# A minibinder against a TetR family regulator, edit by edit

We started with an 83-residue helical minibinder, set against a TetR family transcriptional regulator from Alcaligenaceae.

Target sequence: MRKVLLTTAMQMMADGITPSLTELAEAAEVSRATAYRYFPTQSDLIAAVVDESLGPILSWESPSKDAAARIDELIKYAYPRLEQFEVQLRAAIQISLQQGAQERASKLKNEHPLVRGHRVELLKHAIAPLRESVSDRLFLKTTRALSMIYGTEVFLVLKDIWHLDIDEIIDIVRWTASAIMKHAVDESAAAKPSKKSPRKA

Starting design: SDPELQKLIDLYKKYKDSIEASAKKGSATKAEVKKDAKLYKEIIRLLTKLLKKYYKSGDEDNLKAAEAVLDGFIAVNKFMMAF

The two are predicted to dock like this:
């Protein structure tokens, strides 16, 4: 029964519908009481769909040794797939916000918290060659800056406010990532002592 | 055996093979992603239909087979996704 409800929800979300428990029960041809037994809230249902069906990170790899080229390749690889699962990933953002509000209001921890942050390890792997050019502090700062422009949250701005299509979004994200990578290298170069360098003309 | 279950298995194998090929080369074209997205929708629609059918009829053997396809489908999607 739980798997029937789960696949029904997965299908509805693939069709662009974020179901209520009443809508899920109707689509699955079960009583509301049955649906509530497996998923007490809409948040529990959406968390289960995301956690069980969209899971942790694909191990992306690149043969390039250039950190800027690697992050550029990752963005081009990842963003079309983020669009494919946009409904589910937007629902995950909604659930994360809702769970935080519930914890603050009730002082109770959610039993099935939505796990986020998989992008951190992915981004560190993408720009790993940068460690040879910058301090650990600057490497971490660069990773954090990239995490602001990598993910479904970008759609909340570039799709919802600016009404851009996926190709326009990818262009802006790639341009921004390039600027972040250049600034990290330039900042590191500017911080190095020059008193040992031979003077050029 | 149920012809719709065989269709589900065939669609799942096609999807799995496409995802694994993309992962091996480290890239996917826009056309490949669009094809994968179409397969995803076809598979989940048929999974939902057959799981409801077999659960309602008490067909335990076909239910177990469809559930195994669901488990494999989830595992393939986990291989592909970053969240």
């Amino acid at each position: 029964m739980r798997k029937v409800l789960l696949t029904t929800a997965m299908q509805m979300m693939a069709d662009g519908i974020t179901p209520s428990l009443t809508e899920l029960a109707e689509a699955a041809e079960v009583s509301r009481a049955t649906a509530y037994r497996y998923f007490p809230t809409q948040s529990d249902l959406i968390a289960a769909v995301v956690d069980e069906s969209l899971g942790p990170i694909l191990s992306w790899e690149s043969p390039s040794k250039d950190a800027a080229a690697r992050i550029d390749e990752l963005i081009k690889y990842a963003y079309p797939r983020l669009e494919q699962f946009e409904v589910q990933l937007r629902a995950a953002i909604q659930i994360s916000l809702q769970q935080g509000a519930q914890e603050r209001a009730s002082k109770l921890k959610n039993e099935h918290p939505l796990v986020r942050g998989h992008r951190v390890e992915l981004l560190k792997h993408a720009i790993a060659p940068l460690r040879e050019s910058v301090s650990d502090r600057l490497f971490l700062k660069t990773t954090r800056a990239l995490s602001m422009i990598y993910g479904t949250e970008v759609f909340l701005v570039l799709k919802d406010i600016w009404h851009l299509d996926i190709d326009e979004i990818i262009d802006i994200v790639r341009w921004t990532a390039s600027a972040i990578m250049k600034h990290a290298v330039d900042e590191s170069a500017a911080a190095k002592p020059s008193k040992k360098s031979p003077r050029k003309a | 055996s149920d012809p719709e279950l065989q269709k589900l298995i065939d669609l799942y194998k096609k999807y799995k093979d496409s995802i694994e090929a993309s992962a091996k080369k480290g890239s996917a074209t826009k056309a490949e992603v669009k094809k994968d997205a179409k397969l995803y929708k076809e598979i989940i629609r048929l999974l939902t239909k057959l799981l409801k059918k077999y659960y309602k009829s008490g067909d335990e053997d076909n239910l177990k087979a469809a559930e195994a396809v669901l488990d494999g489908f989830i595992a393939v999607n986990k291989f592909m996704m970053a969240f």

The binder's second helix lay along the target's first, with its Ile44 against target Thr7, Met10 and Gln11. Its third helix ran past target Glu52 and Ser53, and its tail, including Met81 and Phe83, reached a hydrophobic patch around target Phe85 and Leu89. Salt bridges joined binder Lys30, Asp36, Lys56 and Asp71 to target Asp167, Arg81, Glu29 and Lys3, respectively.

All the structures and outcomes here were computed, and none was measured in a lab. Edits always refer to the binder, and each variant was built on and compared with the best design so far, the template.

## The tail and the helices around it

The first variant combined T48I, M81K and F83Q, and by the model it was far less likely to bind. Binder Thr48 had hydrogen-bonded to target Thr7 and Gln11, while the tail's Met81 and Phe83 had both rested on target Leu89. The variant could not be placed with confidence. Putting charged and polar groups on a hydrophobic patch may have been costly, but the three edits could not be separated.

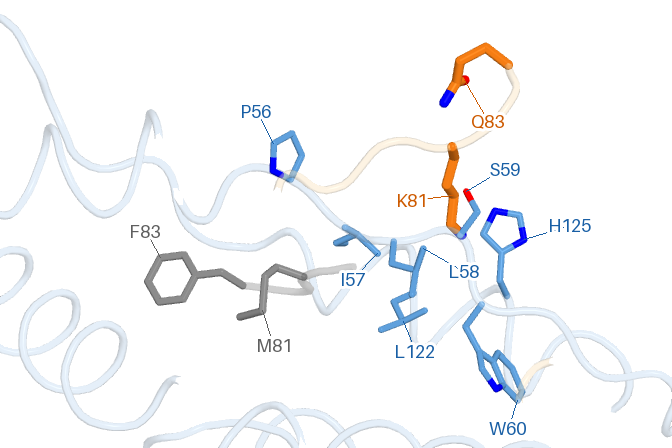
F83Q and M81K near target Pro56 to Trp60, Leu122 and His125, with the variant laid onto the earlier pose, old side chains in gray, new ones in orange and target residues in blue. Here and below, any dashes link polar atoms that lie close in one sampled model; the text counts only contacts that most of the models share.

With A23V, in the first helix, predicted affinity rose. The alanine had made no steady contact, and the larger valine only grazed target Tyr77. Elsewhere, binder Met81 picked up target Ile57, and binder Ile74 let go of target Glu52. These small shifts did not really explain the gain. This variant became the template.

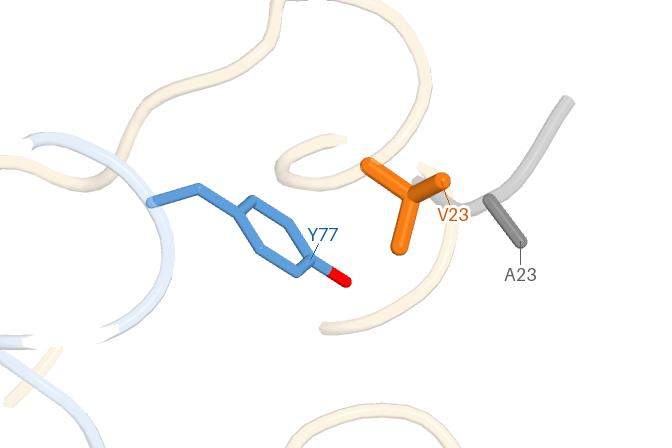
A23V beside target Tyr77.

The pair M81F and F83N lowered predicted affinity. Binder Met81 had touched target Ile57, whereas the phenylalanine spread over target Arg81, Leu82, Phe85 and Leu89. At the tail's tip, asparagine kept target Leu89 but gave up Ala92 and Arg116. Packing was gained at one position and lost at the other, leaving the cause unclear, and the template stayed.

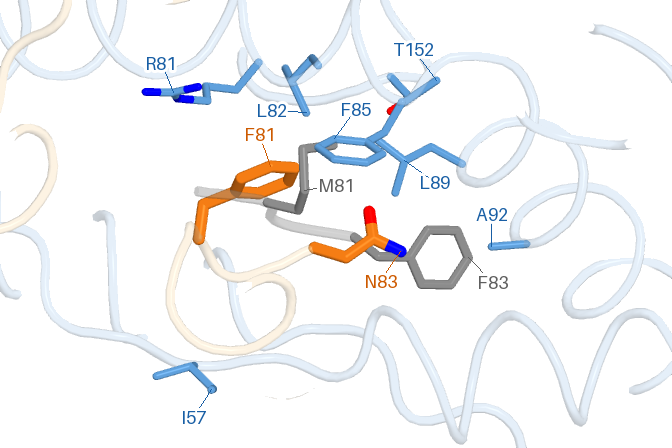
M81F and F83N among target Ile57, Arg81, Leu82, Phe85, Leu89, Ala92 and Thr152.

Combining A75V with M81F also left the design less likely to bind, by the model. Binder position 75, in the third helix, made no steady contact as either residue. Phe81 traded the methionine's contact with target Ile57 for one with Phe85 alone. The ring seemed less fully seated this time, though the loss could not be pinned on it.

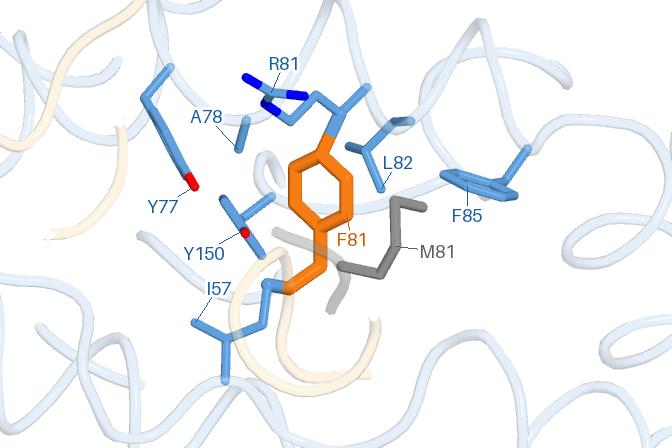
M81F with target Ile57, Tyr77, Ala78, Arg81, Leu82, Phe85 and Tyr150.

Next came R45Q, L51V and M80V, and predicted affinity fell steeply. In the binder's second helix, Gln45 only brushed target Gln11, against which the arginine had packed, and Val51 touched target Val4 instead of Thr7. In the third helix, Val80 kept target Arg81 and added Phe85. Shorter side chains may have loosened the fit, and valine favors helices less than leucine or methionine does.

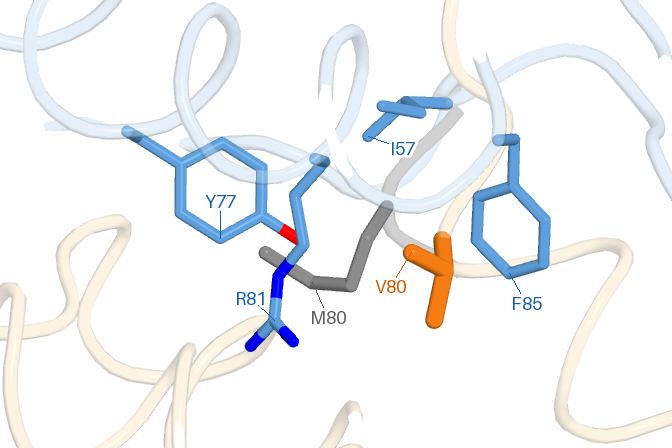
M80V near target Ile57, Tyr77, Arg81 and Phe85.

A75V, F79M and F83N together made binding more likely, by the model. Binder Val75 again had no steady contact. Phe79 had packed against target Ser59, while the flexible methionine lightly touched Ile57, Ser59 and Tyr77. Asn83 retained target Leu89 and lost Ala92 and Arg116. The contacts offered no clear reason for the gain. F79M was the only edit not seen before, but it was never tested alone, and all three were carried forward.

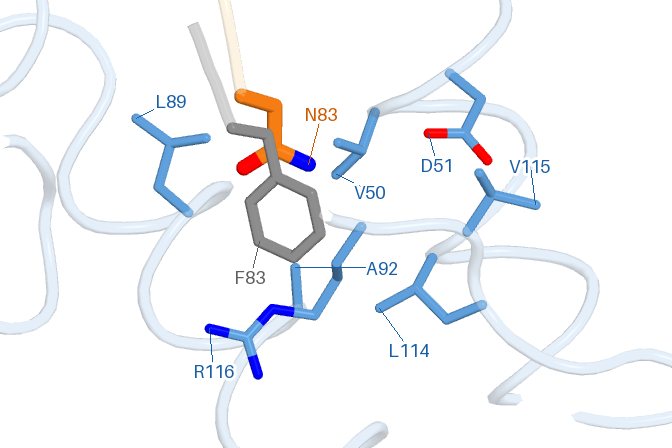
F83N with target Val50, Asp51, Leu89, Ala92, Leu114, Val115 and Arg116.

Predicted affinity dropped with S27M, A37V and M80F. Binder position 27, in a loop, still just grazed target Tyr77, and position 37 stayed on target Gln84. Binder Met80 had packed against target Arg81 and Phe85 and made a backbone hydrogen bond to Tyr77. The phenylalanine instead skimmed target Leu58 and His118, and binder Asn83 lost target Leu89. Perhaps the rigid ring displaced the tail.

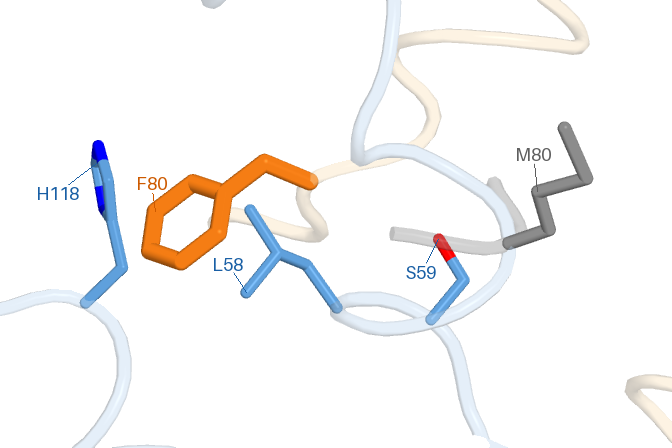
M80F near target Leu58, Ser59 and His118, with the old binder laid onto the new pose.

## The face along the target's first helix

A28Y with I44Y was much less likely to bind, according to the model. Binder Ala28 had sat in a loop at the edge of target Tyr77 and Arg81, and Ile44 had nestled against target Thr7, Met10 and Gln11. No reliable pose emerged. A bulky tyrosine may have crowded either site.

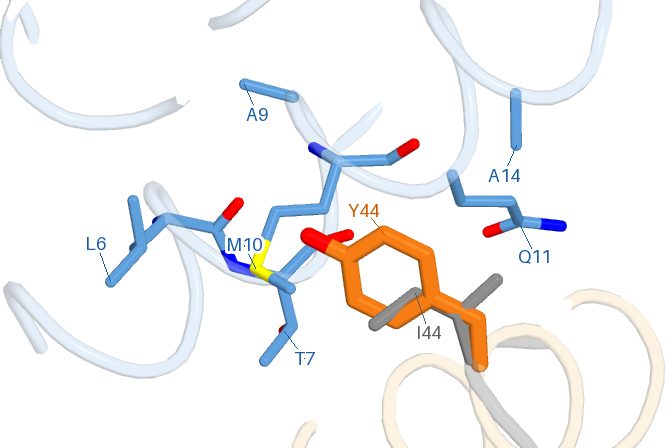
I44Y by target Leu6, Thr7, Ala9, Met10, Gln11 and Ala14, with the variant laid onto the earlier pose.

I44Q on its own brought a large fall in predicted affinity. The glutamine still touched target Met10 and Gln11, and even hydrogen-bonded to the backbone of Thr7. Along the same helix, however, binder Val33, Ala37 and Tyr40 lost target Pro80, Gln84 and Ala14, respectively. This suggested that a compact, nonpolar side chain here helped seat the whole helix, and that a hydrogen bond was no substitute.

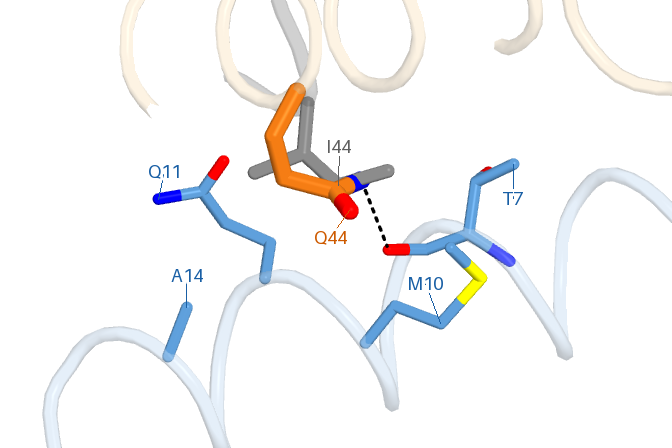
I44Q against target Thr7, Met10, Gln11 and Ala14.

## The third helix and its neighbors

I74H left predicted affinity essentially unchanged. The isoleucine had packed against target Ser53. Histidine also reached target Met10 and Glu52, hydrogen-bonding to Ser53 and the backbone of Glu52, while binder Met80 lost its bond to target Tyr77. Polar groups must shed water to make such bonds, which may be why they brought no net benefit. The template kept Ile74.

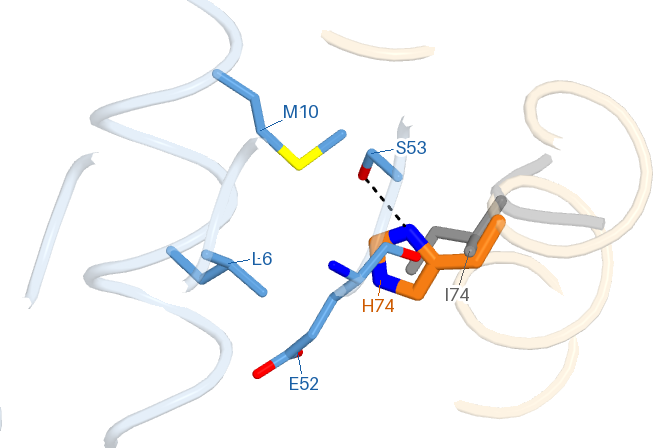
I74H with target Leu6, Met10, Glu52 and Ser53.

When T48V was paired with M81F, predicted affinity rose. Valine, similar in shape to threonine but without its hydroxyl, gave up the hydrogen bonds to target Thr7 and Gln11 yet still packed against both. Binder Met81 had by now been resting on target Arg81 and Phe85, and the phenylalanine extended this to Leu54, Leu82 and Leu89.

Filling that hydrophobic pocket plausibly helped. But M81F had twice appeared in variants that fared worse, so its value may have depended on the surrounding sequence, or T48V may have supplied the gain. Both edits entered the template.

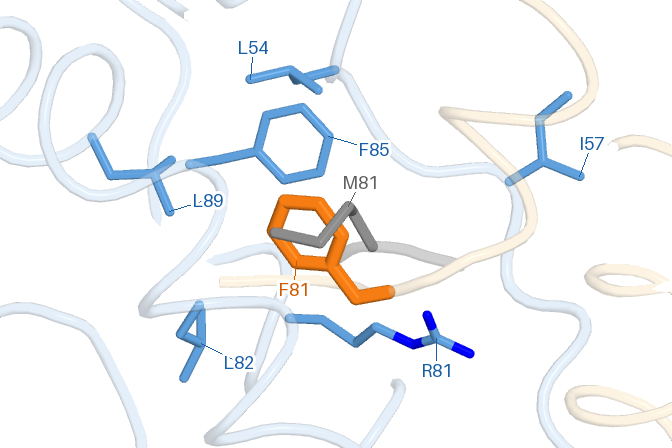
M81F among target Leu54, Ile57, Arg81, Leu82, Phe85 and Leu89.

S22F and Y55M gave a design less likely to bind, by the model. In the binder's first helix, Phe22 pressed on target Tyr77 and Arg81, which the serine had only brushed. In the second, Met55 kept the tyrosine's contact with target Met1 and added Val4. Yet binder Val23 lost target Ser59, and binder Gly26 and Lys78 lost backbone hydrogen bonds to target Trp60 and Ile57. The added packing may have come at the expense of the fit along that target loop.

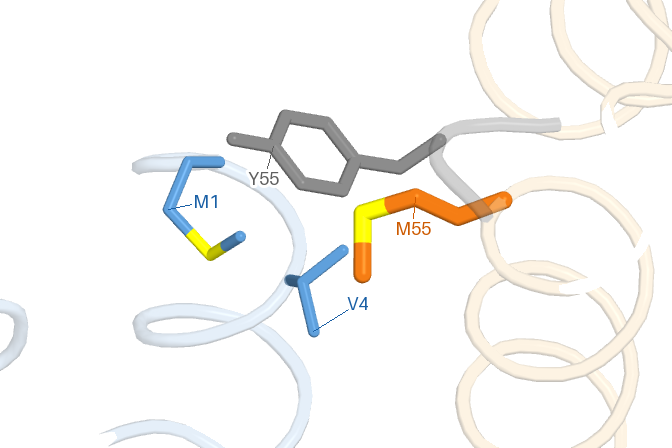
Y55M beside target Met1 and Val4.

## The pocket at target Phe85 and the adjoining loop

For Y40E with F81I, predicted affinity fell sharply. Binder Tyr40 had spanned target Ala14 and Phe85, but glutamate kept only Phe85, bringing a charge to a nonpolar surface. Binder Ile81 no longer reached target Leu82 or Leu89, and Ile44 came away from target Thr7 and Met10. Losing either aromatic ring could have weakened the packing.

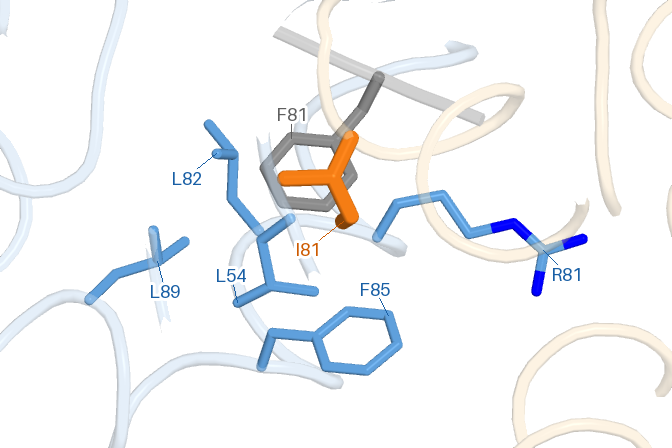
F81I with target Leu54, Arg81, Leu82, Phe85 and Leu89.

K78R was about as likely to bind as the template, by the model. Binder Lys78, in the third helix, had lain along target Glu52 to Ile57 and hydrogen-bonded to the backbone of Glu52. Arginine bonded to the backbone of target Gly55 instead and preserved the main-chain bond with Ile57. Either long, positive side chain seemed to suit this stretch, and lysine stayed.

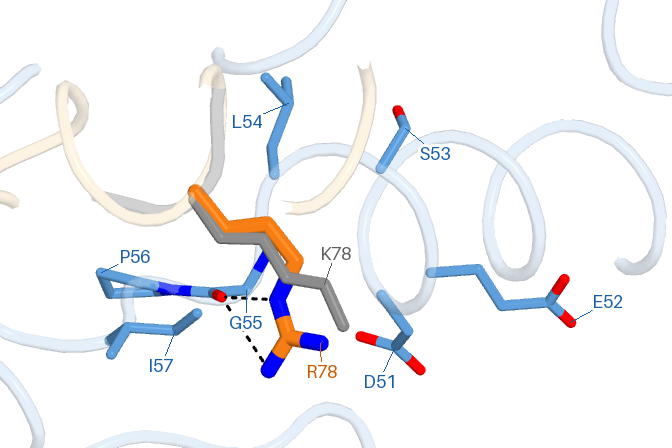
K78R along target Asp51 to Ile57.

With K78Q and N83Q, predicted affinity declined. The shorter Gln78 bonded to the backbone of target Asp51 and Glu52, but covered less of the loop and lost the main-chain bond with Ile57. Binder Asn83 had been hydrogen-bonding to target Thr152 and the backbone of Arg119. Gln83 lost those bonds and paired with the backbone of target His118. Reach may have mattered at both positions, though neither edit was isolated.

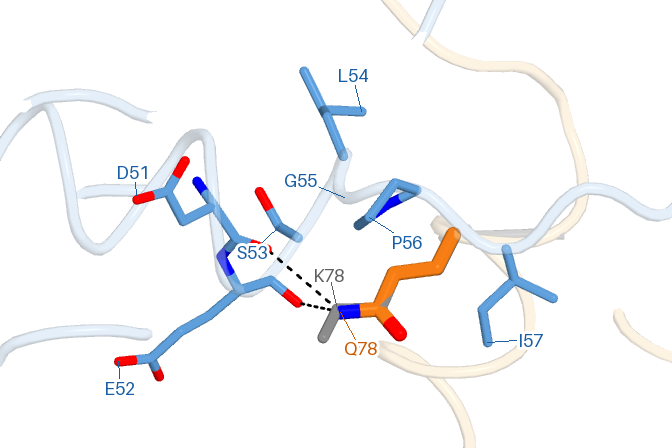
K78Q along target Asp51 to Ile57.

## Contacts across the binder's helices

The combination of S22I, E67R and F73V was far less likely to bind, by the model. Binder Ser22 had grazed target Tyr77 and Arg81, Glu67 had lain against target Lys3, and Phe73 against target Met10. None of the replacements made a steady contact. Arginine may have been repelled by Lys3, and valine was probably too short to reach Met10.

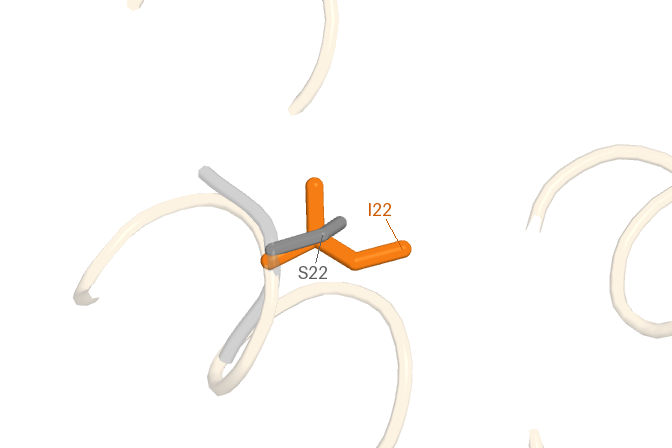
S22I, with the old binder laid onto the new pose and no target residue close enough to be drawn.

I19V, M80S and F81Y produced a large drop in predicted affinity. Binder Val19 lost the isoleucine's light touch on target Arg81, and Ser80 only skimmed target Tyr77 and Arg81, leaving Phe85. Tyr81 hydrogen-bonded to target Gln84 but no longer met Leu54, Leu82 or Leu89, and binder Asn83 lost target Thr152. The hydroxyl may have drawn the ring out of the pocket, while serine offered little to pack with.

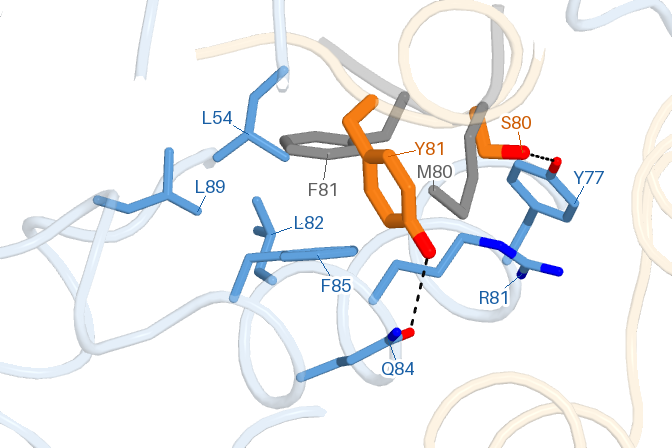
F81Y and M80S with target Leu54, Tyr77, Arg81, Leu82, Gln84, Phe85 and Leu89.

## What this target wants

The best design was the template carrying A23V, T48V, A75V, F79M, M81F and F83N. By the model it was far more likely to bind than the starting design, and its interface was predicted with confidence.

Final design: SDPELQKLIDLYKKYKDSIEASVKKGSATKAEVKKDAKLYKEIIRLLVKLLKKYYKSGDEDNLKAAEAVLDGFIVVNKMMFAN

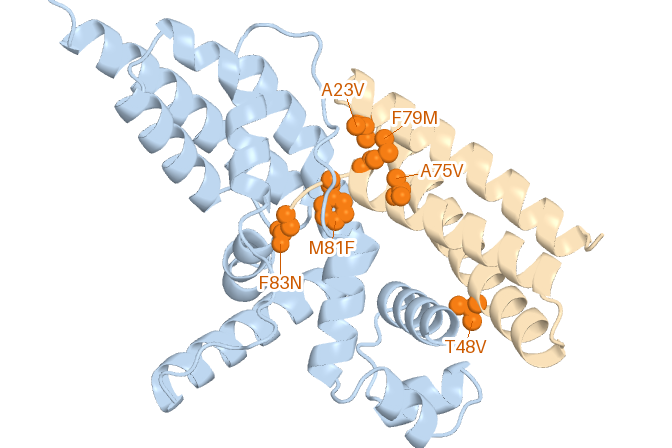
The whole final complex, with the target in pale blue, the binder in pale orange and side chains that differ from the start as orange spheres.

Along the target's first helix, the predictions favored nonpolar packing from binder Tyr40, Ile44, Val48, Leu51 and Phe73, with the clearest evidence for isoleucine at 44. Around target Phe85, they favored flexible Met80 beside aromatic Phe81, followed by a short, polar Asn83 bonding to target Thr152. Near the target loop at Gly55 to Trp60, they favored valine at binder position 23 and accepted lysine or arginine at 78, with isoleucine or histidine at nearby 74. The starting salt bridges persisted but were never edited.

The predictions argued against glutamine at binder position 44. More tentatively, since these edits came in groups, they argued against bulk at 44, a charge at 40 or 81, isoleucine or tyrosine at 81, replacing Met80, and a positive residue facing target Lys3. Above all, they favored keeping the hydrophobic surfaces seated over adding hydrogen bonds.